Designing an antibody Fv against a Flavobacteriales orotate phosphoribosyltransferase

Methionine is the most distinctive residue of this site on orotate phosphoribosyltransferase from Flavobacteriales. Its flexible, greasy side chain recurs along one short helical stretch, with loops nearby. The binder is an antibody Fv made of heavy chain (HC) and light chain (LC) variable domains.

Target sequence: MNLSRTTDVIKFKASTVYNYLNNPINYESILADEISEFSMIDAKSFAIKIGSLPKISLEHKSNALERSTSLKSKNEKLSFVFNFIVSEIDESSCNIEINFKGEFSSMMQMMIKPPMNKFLDAISKKVISIDFSK

Starting Fv: VH: QVQLVQSGAEVKKPGASVKVSCKASGYTFTKGVINWVRQAPGQGLEWIGWIFPHSGETKYNEKFKGRVTMTRDTSISTAYMELSRLRSDDTAVYYCATLVHLDTFFIDYWGQGTLVTVSS VL: DIQMTQSPSSLSASVGDRVTITCKASQNIKSALAWFQQKPGKAPKALIYSADTLQSGVPSRFSGSGSGTDFTLTISSLQPEDFATYYCQQNYGDIITFGQGTKLEIK

The predicted pose of the binder on its target:
Amino acid sequence: MNLSRTTDVIKFKASTVYNYLNNPINYESILADEISEFSMIDAKSFAIKIGSLPKISLEHKSNALERSTSLKSKNEKLSFVFNFIVSEIDESSCNIEINFKGEFSSMMQMMIKPPMNKFLDAISKKVISIDFSK
Amino acid sequence: QVQLVQSGAEVKKPGASVKVSCKASGYTFTKGVINWVRQAPGQGLEWIGWIFPHSGETKYNEKFKGRVTMTRDTSISTAYMELSRLRSDDTAVYYCATLVHLDTFFIDYWGQGTLVTVSS
Amino acid sequence: DIQMTQSPSSLSASVGDRVTITCKASQNIKSALAWFQQKPGKAPKALIYSADTLQSGVPSRFSGSGSGTDFTLTISSLQPEDFATYYCQQNYGDIITFGQGTKLEIK
């Protein structure tokens, strides 16, 4: 299953946005209104709760050359990844492509897809309101 | 208090059709998946198919493809399974069962069962 | 289709015995396996989900283990209410399949 959103214009330069995404604790602000729990596990991992889904532990990784970060599920029984890819528009603006990729049975995809689409819609709108300079 | 309440027992002749209903309560009907499973007397559990009430999408066991139709009415939180061209070996208890706990992704709660008897 | 093979088909045991039931999948299903208990005239009841996770309200004498193709349900100390038929079930593929069942009888 692959789901994707691209944000509207973010009025911050791409490097500033990437540096914000490269700090795992900042995902609390990014995900804030869509999760009921957020807690750091270690320097690069954190746990969240989305609606009725199981509590999810995520490992943060980054690729500076592509200006991308990822949040990969640490649960071997529920394998998925979020990708955040920062694309420069000009010297003072960018957008973020937010991807969700997971391997699920057809029945699991049916159950996950509606709430995940809602979640991705909400995040893609939230992220354009973040003050990335802080 | 998830509940799945099925329609009553039915007696049918070979060649007829049967439609079993399953009324759901205690959860959001459109967020669960309804499975249909049967059990012939003295036999094991046999999966027939599922329906996702949100979209109406279905998946059928190939054994029943062409004879089974699953539908739902979201306004009354009810799923239906219709089996056509009945044979004596379709005599079984038919269960609806739901996958309502997204944290588990497996069948969690079962209806009481509906006995369908097919005899000449 | 993913075939699920249970062993044994039936067994006799006494109260207090440790009982082991196995289930083998025809292909890798990771941990997408559940165990059900069924008593005569009743709908099945979920015991274990995701291979090893105990369903709420199920006694701790029940446990599940395994991943990939080989799975085990264990009852550590059999009680009178545990005499029933047990089924494994996979939900990894697009279709659901059950094992053929294991009838656990009082000796």
């Amino acid at each position: 299953m692959n789901l994707s959103r691209t944000t509207d214009v973010i009025k911050f330069k791409a490097s500033t946005v990437y540096n914000y995404l490269n700090n795992p604790i900042n995902y609390e602000s990014i995900l804030a209104d869509e999760i009921s729990e957020f807690s750091m596990i270690d320097a690069k991992s954190f746990a969240i709760k989305i609606g009725s889904l199981p509590k999810i532990s995520l490992e943060h990784k980054s690729n500076a050359l592509e200006r991308s970060t990822s949040l990969k599920s640490k649960n071997e029984k529920l394998s998925f990844v979020f990708n955040f890819i920062v694309s420069e528009i000009d010297e003072s603006s960018c957008n973020i492509e937010i991807n969700f990729k997971g391997e699920f049975s057809s029945m699991m995809q049916m159950m996950i897809k509606p709430p995940m689409n809602k979640f991705l819609d909400a995040i893609s709108k939230k992220v354009i309101s973040i003050d990335f300079s802080k | 208090q998830v509940q799945l309440v099925q329609s009553g027992a039915e007696v049918k002749k070979p060649g007829a059709s049967v439609k079993v209903s399953c009324k759901a309560s205690g959860y959001t009907f459109t967020k669960g998946v309804i499975n249909w499973v049967r059990q012939a007397p003295g036999q094991g559990l046999e999966w027939i198919g599922w329906i996702f009430p949100h979209s109406g999408e279905t998946k059928y066991n190939e054994k029943f493809k062409g004879r089974v139709t699953m539908t739902r009415d979201t306004s009354i939180s009810t799923a239906y399974m219709e089996l056509s061209r009945l044979r004596s070996d379709d005599t079984a208890v038919y269960y609806c069962a739901t996958l309502v706990h997204l944290d588990t992704f497996f069948i969690d709660y079962w209806g009481q069962g509906t006995l369908v008897t097919v005899s000449s | 289709d993913i075939q699920m093979t249970q062993s044994p088909s039936s067994l006799s045991a006494s109260v207090g015995d440790r009982v082991t039931i196995t289930c083998k999948a025809s292909q890798n299903i990771k941990s997408a396996l559940a165990w059900f208990q069924q008593k005569p005239g009743k709908a099945p009841k979920a015991l274990i989900y995701s291979a090893d996770t105990l369903q709420s309200g199920v006694p701790s004498r029940f446990s599940g283990s395994g991943s990939g193709t080989d799975f085990t349900l264990t009852i550590s100390s059999l009680q009178p209410e545990d005499f029933a038929t047990y089924y494994c079930q996979q939900n990894y593929g697009d279709i659901i399949t059950f094992g053929q069942g294991t009838k656990l009888e009082i000796k």

Every structure and every effect on binding described here comes from computation, with nothing measured at the bench. Numbering runs sequentially along each chain and follows no antibody scheme. Binder residues always carry HC or LC, and all others belong to the target. Each variant is built on and compared with the parent, meaning the best design so far.

The first variant pairs HC Leu102Val with LC Ser31Asn, and it scores below the parent. HC Leu102, in CDR-H3, normally rests against target Met111, while LC Ser31, in CDR-L1, lies against target Lys77. The variant cannot be placed reliably on the target, so its contacts are unknown. A shorter valine may fail to reach the methionine, but either swap could be responsible, and both are dropped.

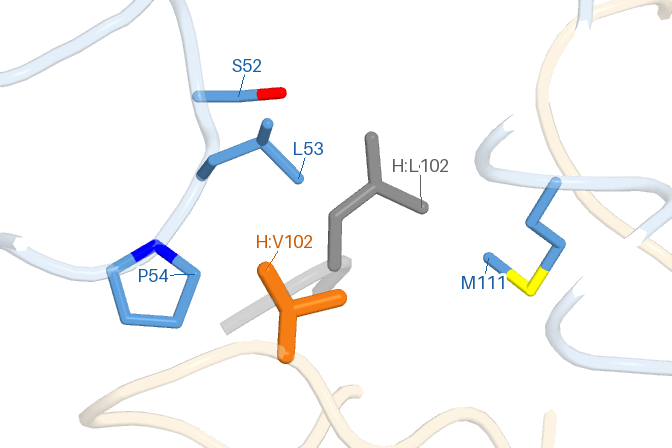
HC Leu102Val laid onto the parent's pose near target Ser52, Leu53, Pro54 and Met111, with the old side chain gray, the new one orange and the target's residues blue. The close-ups each come from a single predicted structure, whose polar contacts are dashed; some don't hold up in repeat predictions, and the text doesn't count them.

With HC Glu57Asn, computed binding goes down. This CDR-H2 glutamate packs against target Met110, a reminder that a charged residue also has a carbon stem to offer. Asparagine is shorter and neutral, so reach or charge might matter, but the modelled complex is too uncertain to say which. The glutamate stays.

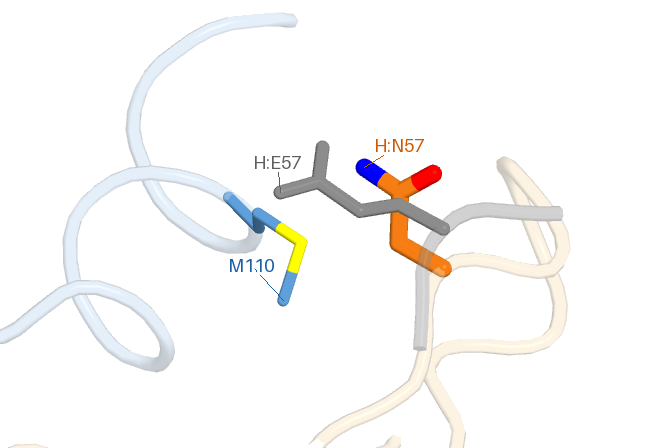
HC Glu57Asn beside target Met110.

HC Phe105Tyr together with LC Ser50Pro gives a predicted loss. In the parent, HC Phe105 of CDR-H3 sits against target Leu78 and Met108, and LC Ser50 of CDR-L2 has a backbone hydrogen bond with Lys77. No trustworthy pose emerges for the variant. A hydroxyl could be unwelcome among those nonpolar side chains, or proline could distort the backbone that meets the lysine. Neither swap is kept.

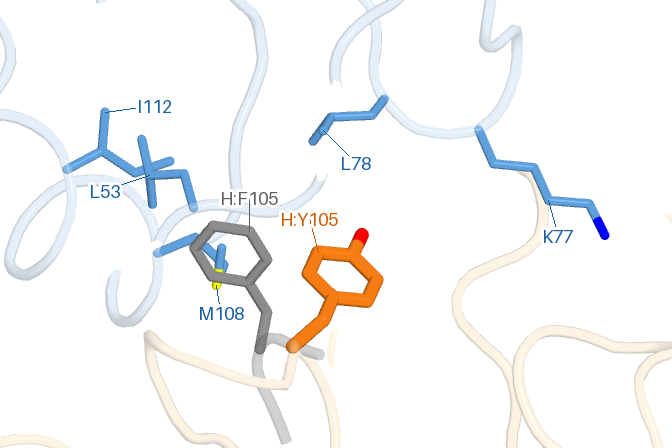
HC Phe105Tyr among target Leu53, Lys77, Leu78, Met108 and Ile112.

LC Ser31Tyr scores above the parent. Both the old serine and the new tyrosine lie against target Lys77, so the partner is unchanged. The likely difference is surface: an aromatic ring can cover much more of a lysine's long carbon chain than serine can. This variant becomes the parent.

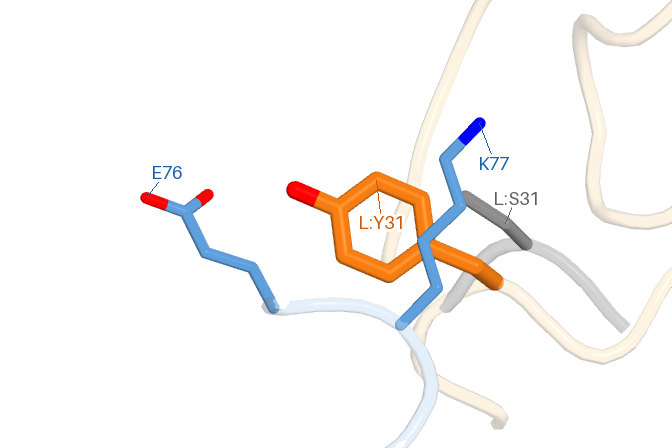
LC Ser31Tyr next to target Glu76 and Lys77.

When HC Leu102Phe and HC Asp103Gly go into CDR-H3 together, computed binding goes down. The leucine touches target Leu53 and Met111, whereas the phenylalanine keeps Met111 and trades Leu53 for Met108 and Ile112. The aspartate's packing against Pro54 disappears, and the glycine only grazes Lys77 and Leu78.

The neighbours shift too. HC Val100 picks up Met111, HC Phe105 gains Pro54 but loses Met108, and HC Leu99 comes off Met107 and Met111. A bulkier residue beside a flexible glycine seems to rearrange the loop unprofitably, though the two effects cannot be separated. The parent stands.

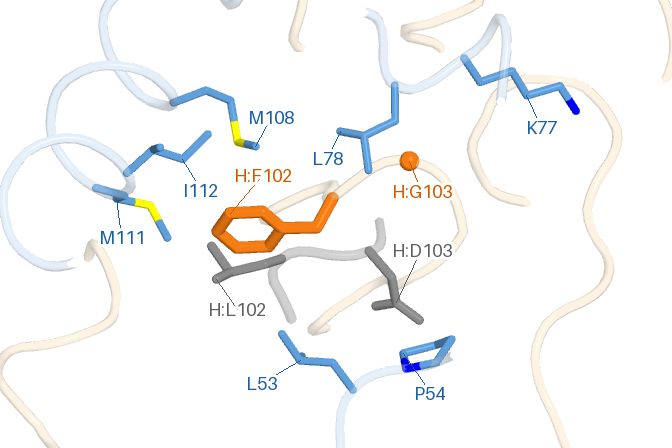
HC Leu102Phe and HC Asp103Gly with target Leu53, Pro54, Lys77, Leu78, Met108, Met111 and Ile112.

Combining HC His54Gly with LC Thr53Asp brings a predicted gain. In CDR-L2, a threonine that hardly reaches target Lys77 becomes an aspartate that forms a salt bridge with it. In CDR-H2, the histidine's contact with Pro114 is lost, and glycine makes no lasting contact in its place. The new charge pair is the more obvious explanation, but removing the histidine may also help its loop settle. Both swaps are carried forward.

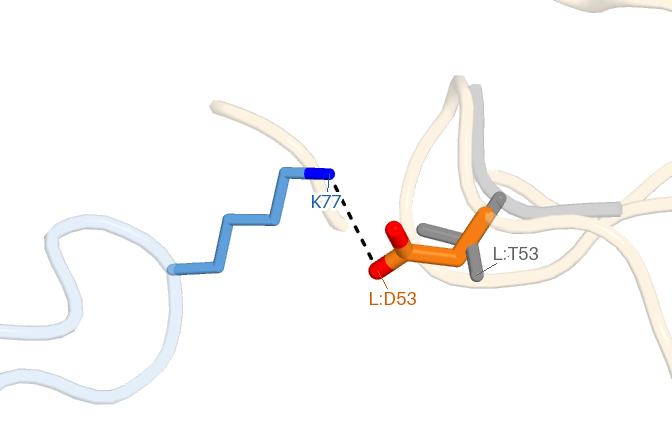
LC Thr53Asp beside target Lys77.

LC Tyr31Glu scores far below the parent. By now the tyrosine packs against both target Glu76 and Lys77 and hydrogen bonds to Glu76. Another acid near the lysine might look attractive, but this one gives up the ring and would put a negative charge close to Glu76. That reading is an inference, since the variant has no dependable pose. The tyrosine is retained.

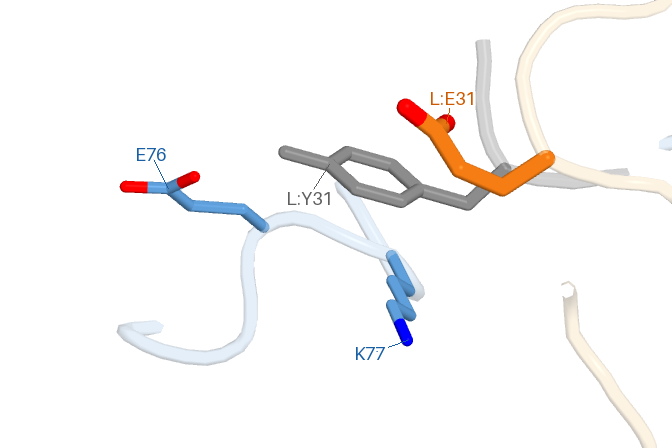
LC Tyr31Glu with target Glu76 and Lys77.

For HC Phe52Leu plus HC Leu99Pro, the result is a large predicted loss. Both original residues face the methionine helix, HC Phe52 of CDR-H2 against Met110 and Met111, and HC Leu99 of CDR-H3 against Met107 and Met111. The variant's placement is unresolved. Leucine may cover the methionines less well than a ring, and proline may bend the base of CDR-H3. The pair is discarded.

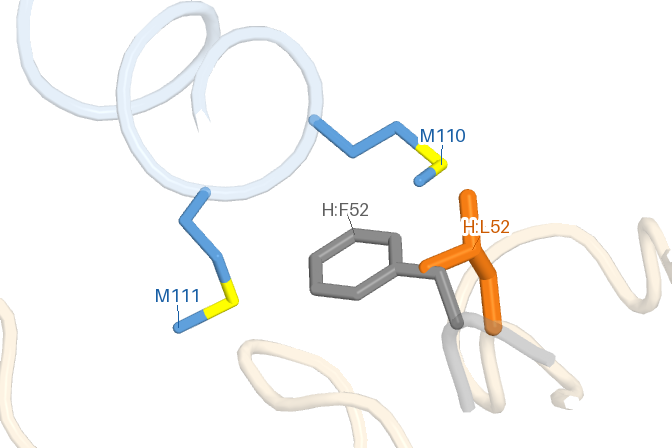
HC Phe52Leu near target Met110 and Met111.

LC Tyr92Val leaves computed binding about level. This CDR-L3 position only brushes target Ser105 with either side chain, which suggests that the ring does little at the interface. The parent keeps its tyrosine.

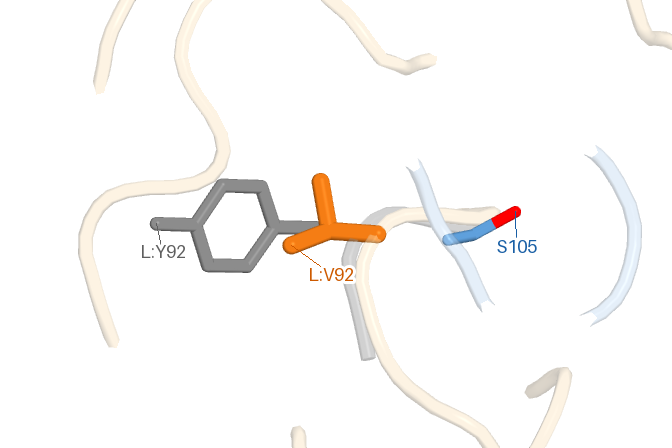
LC Tyr92Val beside target Ser105.

A variant carrying HC Leu99Trp and LC Tyr92Leu scores about the same as the parent. The tryptophan has no stable target contact, where leucine touches Met107 and Met111, and LC Leu92 merely skims Ser105 and Ser106. HC Trp50 also loses Ser106, and HC Phe105 loses Ile112. The contacts do not explain why this costs so little. Neither swap is adopted.

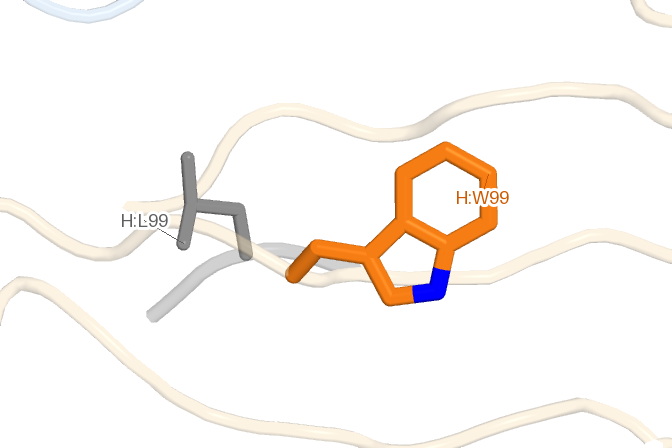
HC Leu99Trp with the parent laid onto the variant's pose and no target residue close enough to draw.

HC Leu102Phe returns alongside LC Asp94Tyr, and computed binding goes down sharply. In the parent, the leucine nestles against target Leu53 and Met111, while the CDR-L3 aspartate has only a glancing contact with Ser106. The modelled complex is too doubtful to show where either ring goes. Both variants with phenylalanine at HC 102 score below their parents, which hints that it crowds this spot, but each carries a second swap, and a bulky tyrosine near Ser106 could equally be at fault here. The parent is unchanged.

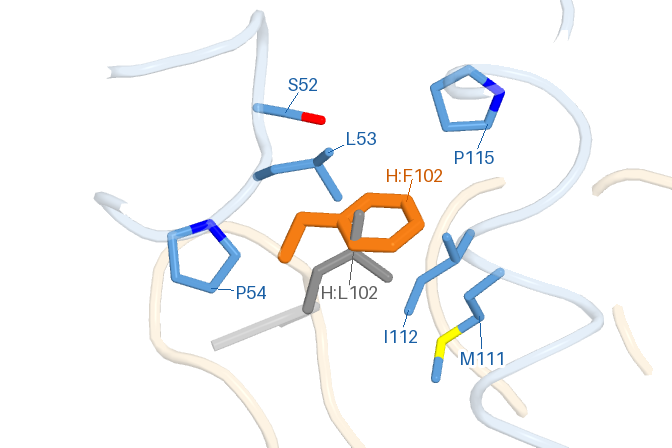
HC Leu102Phe among target Ser52, Leu53, Pro54, Met111, Ile112 and Pro115.

HC Trp50Met sends computed binding down. At this CDR-H2 position, methionine reaches the same target residues as tryptophan: Ser106, Met107 and Met110. Elsewhere HC Val100 gains Met111 and LC Asn91 gains a backbone hydrogen bond with Ser105, but HC Leu99 loses Met111, HC Leu102 loses Leu53 and HC Phe105 loses Leu78. The broad, rigid indole probably seats the helix in a way that a flexible chain cannot, so tryptophan stays.

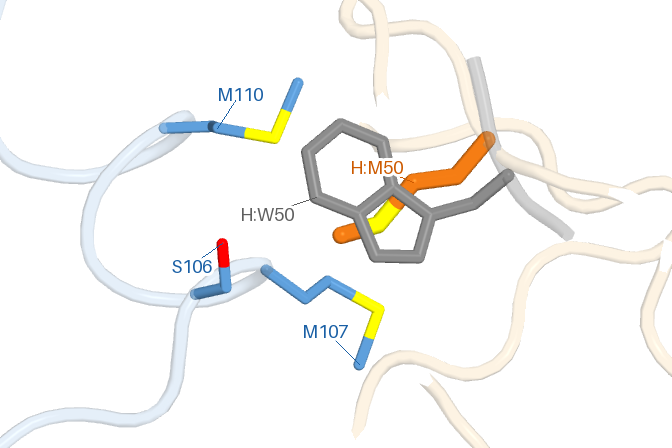
HC Trp50Met against target Ser106, Met107 and Met110.

HC Gly32Tyr yields a predicted gain. The CDR-H1 glycine, having no side chain, scarcely meets target Met111, whereas the tyrosine packs against it. Aromatic rings are common partners for methionine, whose polarizable sulfur and terminal methyl sit comfortably against them, so fuller coverage of Met111 is the likely reason. The tyrosine goes into the parent.

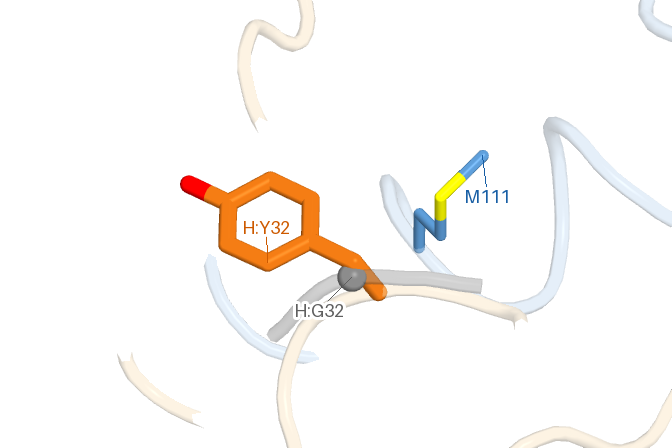
HC Gly32Tyr next to target Met111.

The pairing of HC Phe105Lys and LC Tyr92Ser scores below the parent. The phenylalanine lies in a nonpolar patch formed by target Leu78, Met108 and Ile112, and the lysine holds on to none of them. LC 92 just grazes Ser105 before and after. Since valine there makes little difference, suspicion falls on the lysine, whose charge would be costly to bury, although serine is never tested alone. Both swaps are set aside.

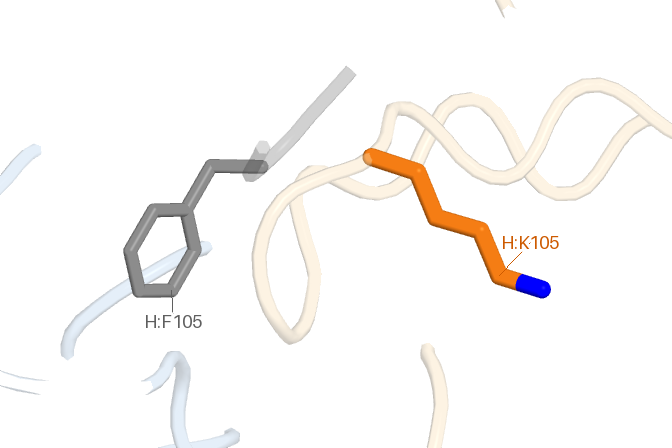
HC Phe105Lys with the parent laid onto the variant's pose and no target residue near enough to show.

With HC Asp103Glu, computed binding is essentially unchanged. The aspartate rests on target Pro54, and the longer glutamate only brushes it. The charge is the same, and the looser contact appears to matter little. The aspartate remains.

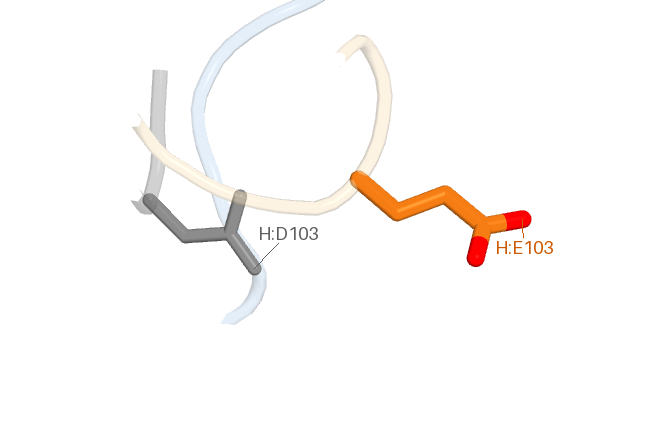
HC Asp103Glu with the parent laid onto the variant's pose and no target residue within drawing range.

When HC Lys31Asp is combined with HC Ile107Met, computed binding goes up. The CDR-H1 lysine only skims target Met111, and the aspartate is similarly tentative with Ser52 and Met111. HC 107, in CDR-H3, has no persistent target contact as either residue. Elsewhere HC Leu102 adds packing against Pro54, while LC Tyr31 loses its packing against Glu76 and LC Asp94 loses a hydrogen bond to Ser106. These contacts do not clearly account for the gain. The charge reversal or a change in how CDR-H3 is supported from within might contribute, and both swaps pass into the parent.

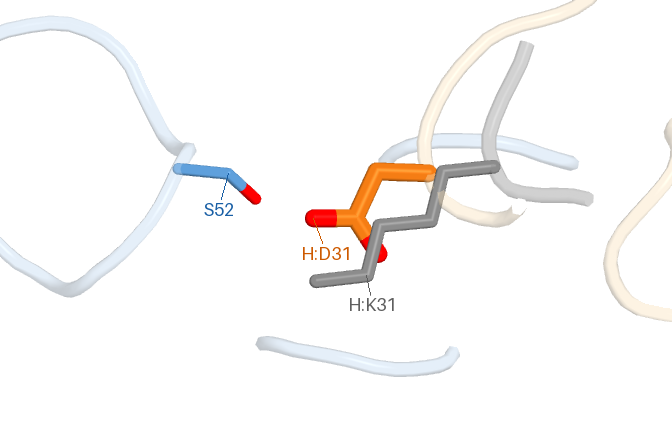
HC Lys31Asp near target Ser52.

Tried again on this new parent, HC Asp103Glu scores about level with it. This time both aspartate and glutamate pack against target Pro54, and LC Asp94 exchanges its backbone hydrogen bond with Ser106 for another hydrogen bond to the same residue. The two acids look interchangeable at HC 103, and the parent keeps aspartate.

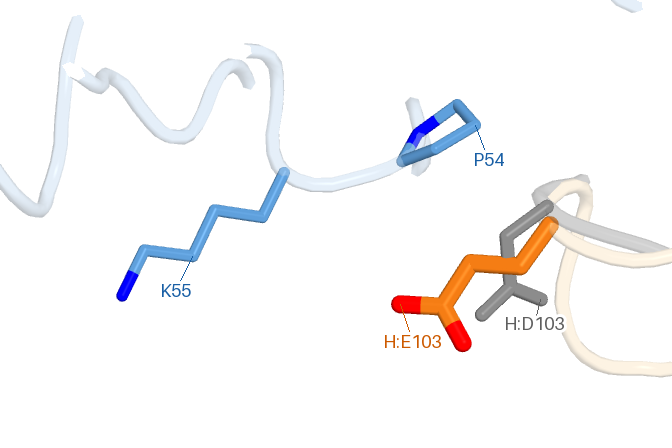
HC Asp103Glu beside target Pro54 and Lys55.

The best design overall therefore carries HC Lys31Asp, HC Gly32Tyr, HC His54Gly, HC Ile107Met, LC Ser31Tyr and LC Thr53Asp. It scores far above the starting Fv, and its interface is predicted with moderate confidence.

Final Fv: VH: QVQLVQSGAEVKKPGASVKVSCKASGYTFTDYVINWVRQAPGQGLEWIGWIFPGSGETKYNEKFKGRVTMTRDTSISTAYMELSRLRSDDTAVYYCATLVHLDTFFMDYWGQGTLVTVSS VL: DIQMTQSPSSLSASVGDRVTITCKASQNIKYALAWFQQKPGKAPKALIYSADDLQSGVPSRFSGSGSGTDFTLTISSLQPEDFATYYCQQNYGDIITFGQGTKLEIK

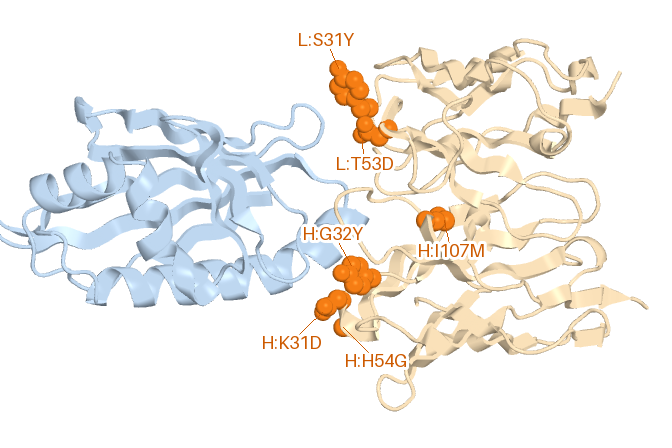
The whole final complex, with the target pale blue, the binder pale orange and the side chains that differ from the start shown as orange spheres.

The predictions favor a binder that wraps the target's methionine helix in aromatic and aliphatic side chains. HC Trp50, HC Phe52 and HC Tyr32 supply rings for Met107, Met110 and Met111, and single swaps support both the tryptophan and the tyrosine. HC Val33, HC Leu99, HC Leu102 and LC Ile96 fill in around them, and HC Glu57 does better beside Met110 than asparagine. HC Phe105 covers the nonpolar patch of Leu78, Met108 and Ile112.

The other anchor is target Lys77, where the predictions favor a ring at LC 31 to lie against the side chain. The best design also pairs its charge with LC Asp52 and LC Asp53 and keeps the backbone hydrogen bond from LC Ser50. LC Lys30 adds a salt bridge to target Glu103, and LC Asp94 has a backbone hydrogen bond with Ser106.

The clearest things to avoid are glutamate at LC 31, next to target Glu76, and flexible methionine in place of HC Trp50. More polar residues at HC 105, a change of size at HC 102, leucine at HC 52, tyrosine at LC 94 and proline at HC 99 or LC 50 all accompany predicted losses, though only in paired swaps. There is more latitude at the rim, where valine at LC 92 or either acid at HC 103 leaves computed binding about the same.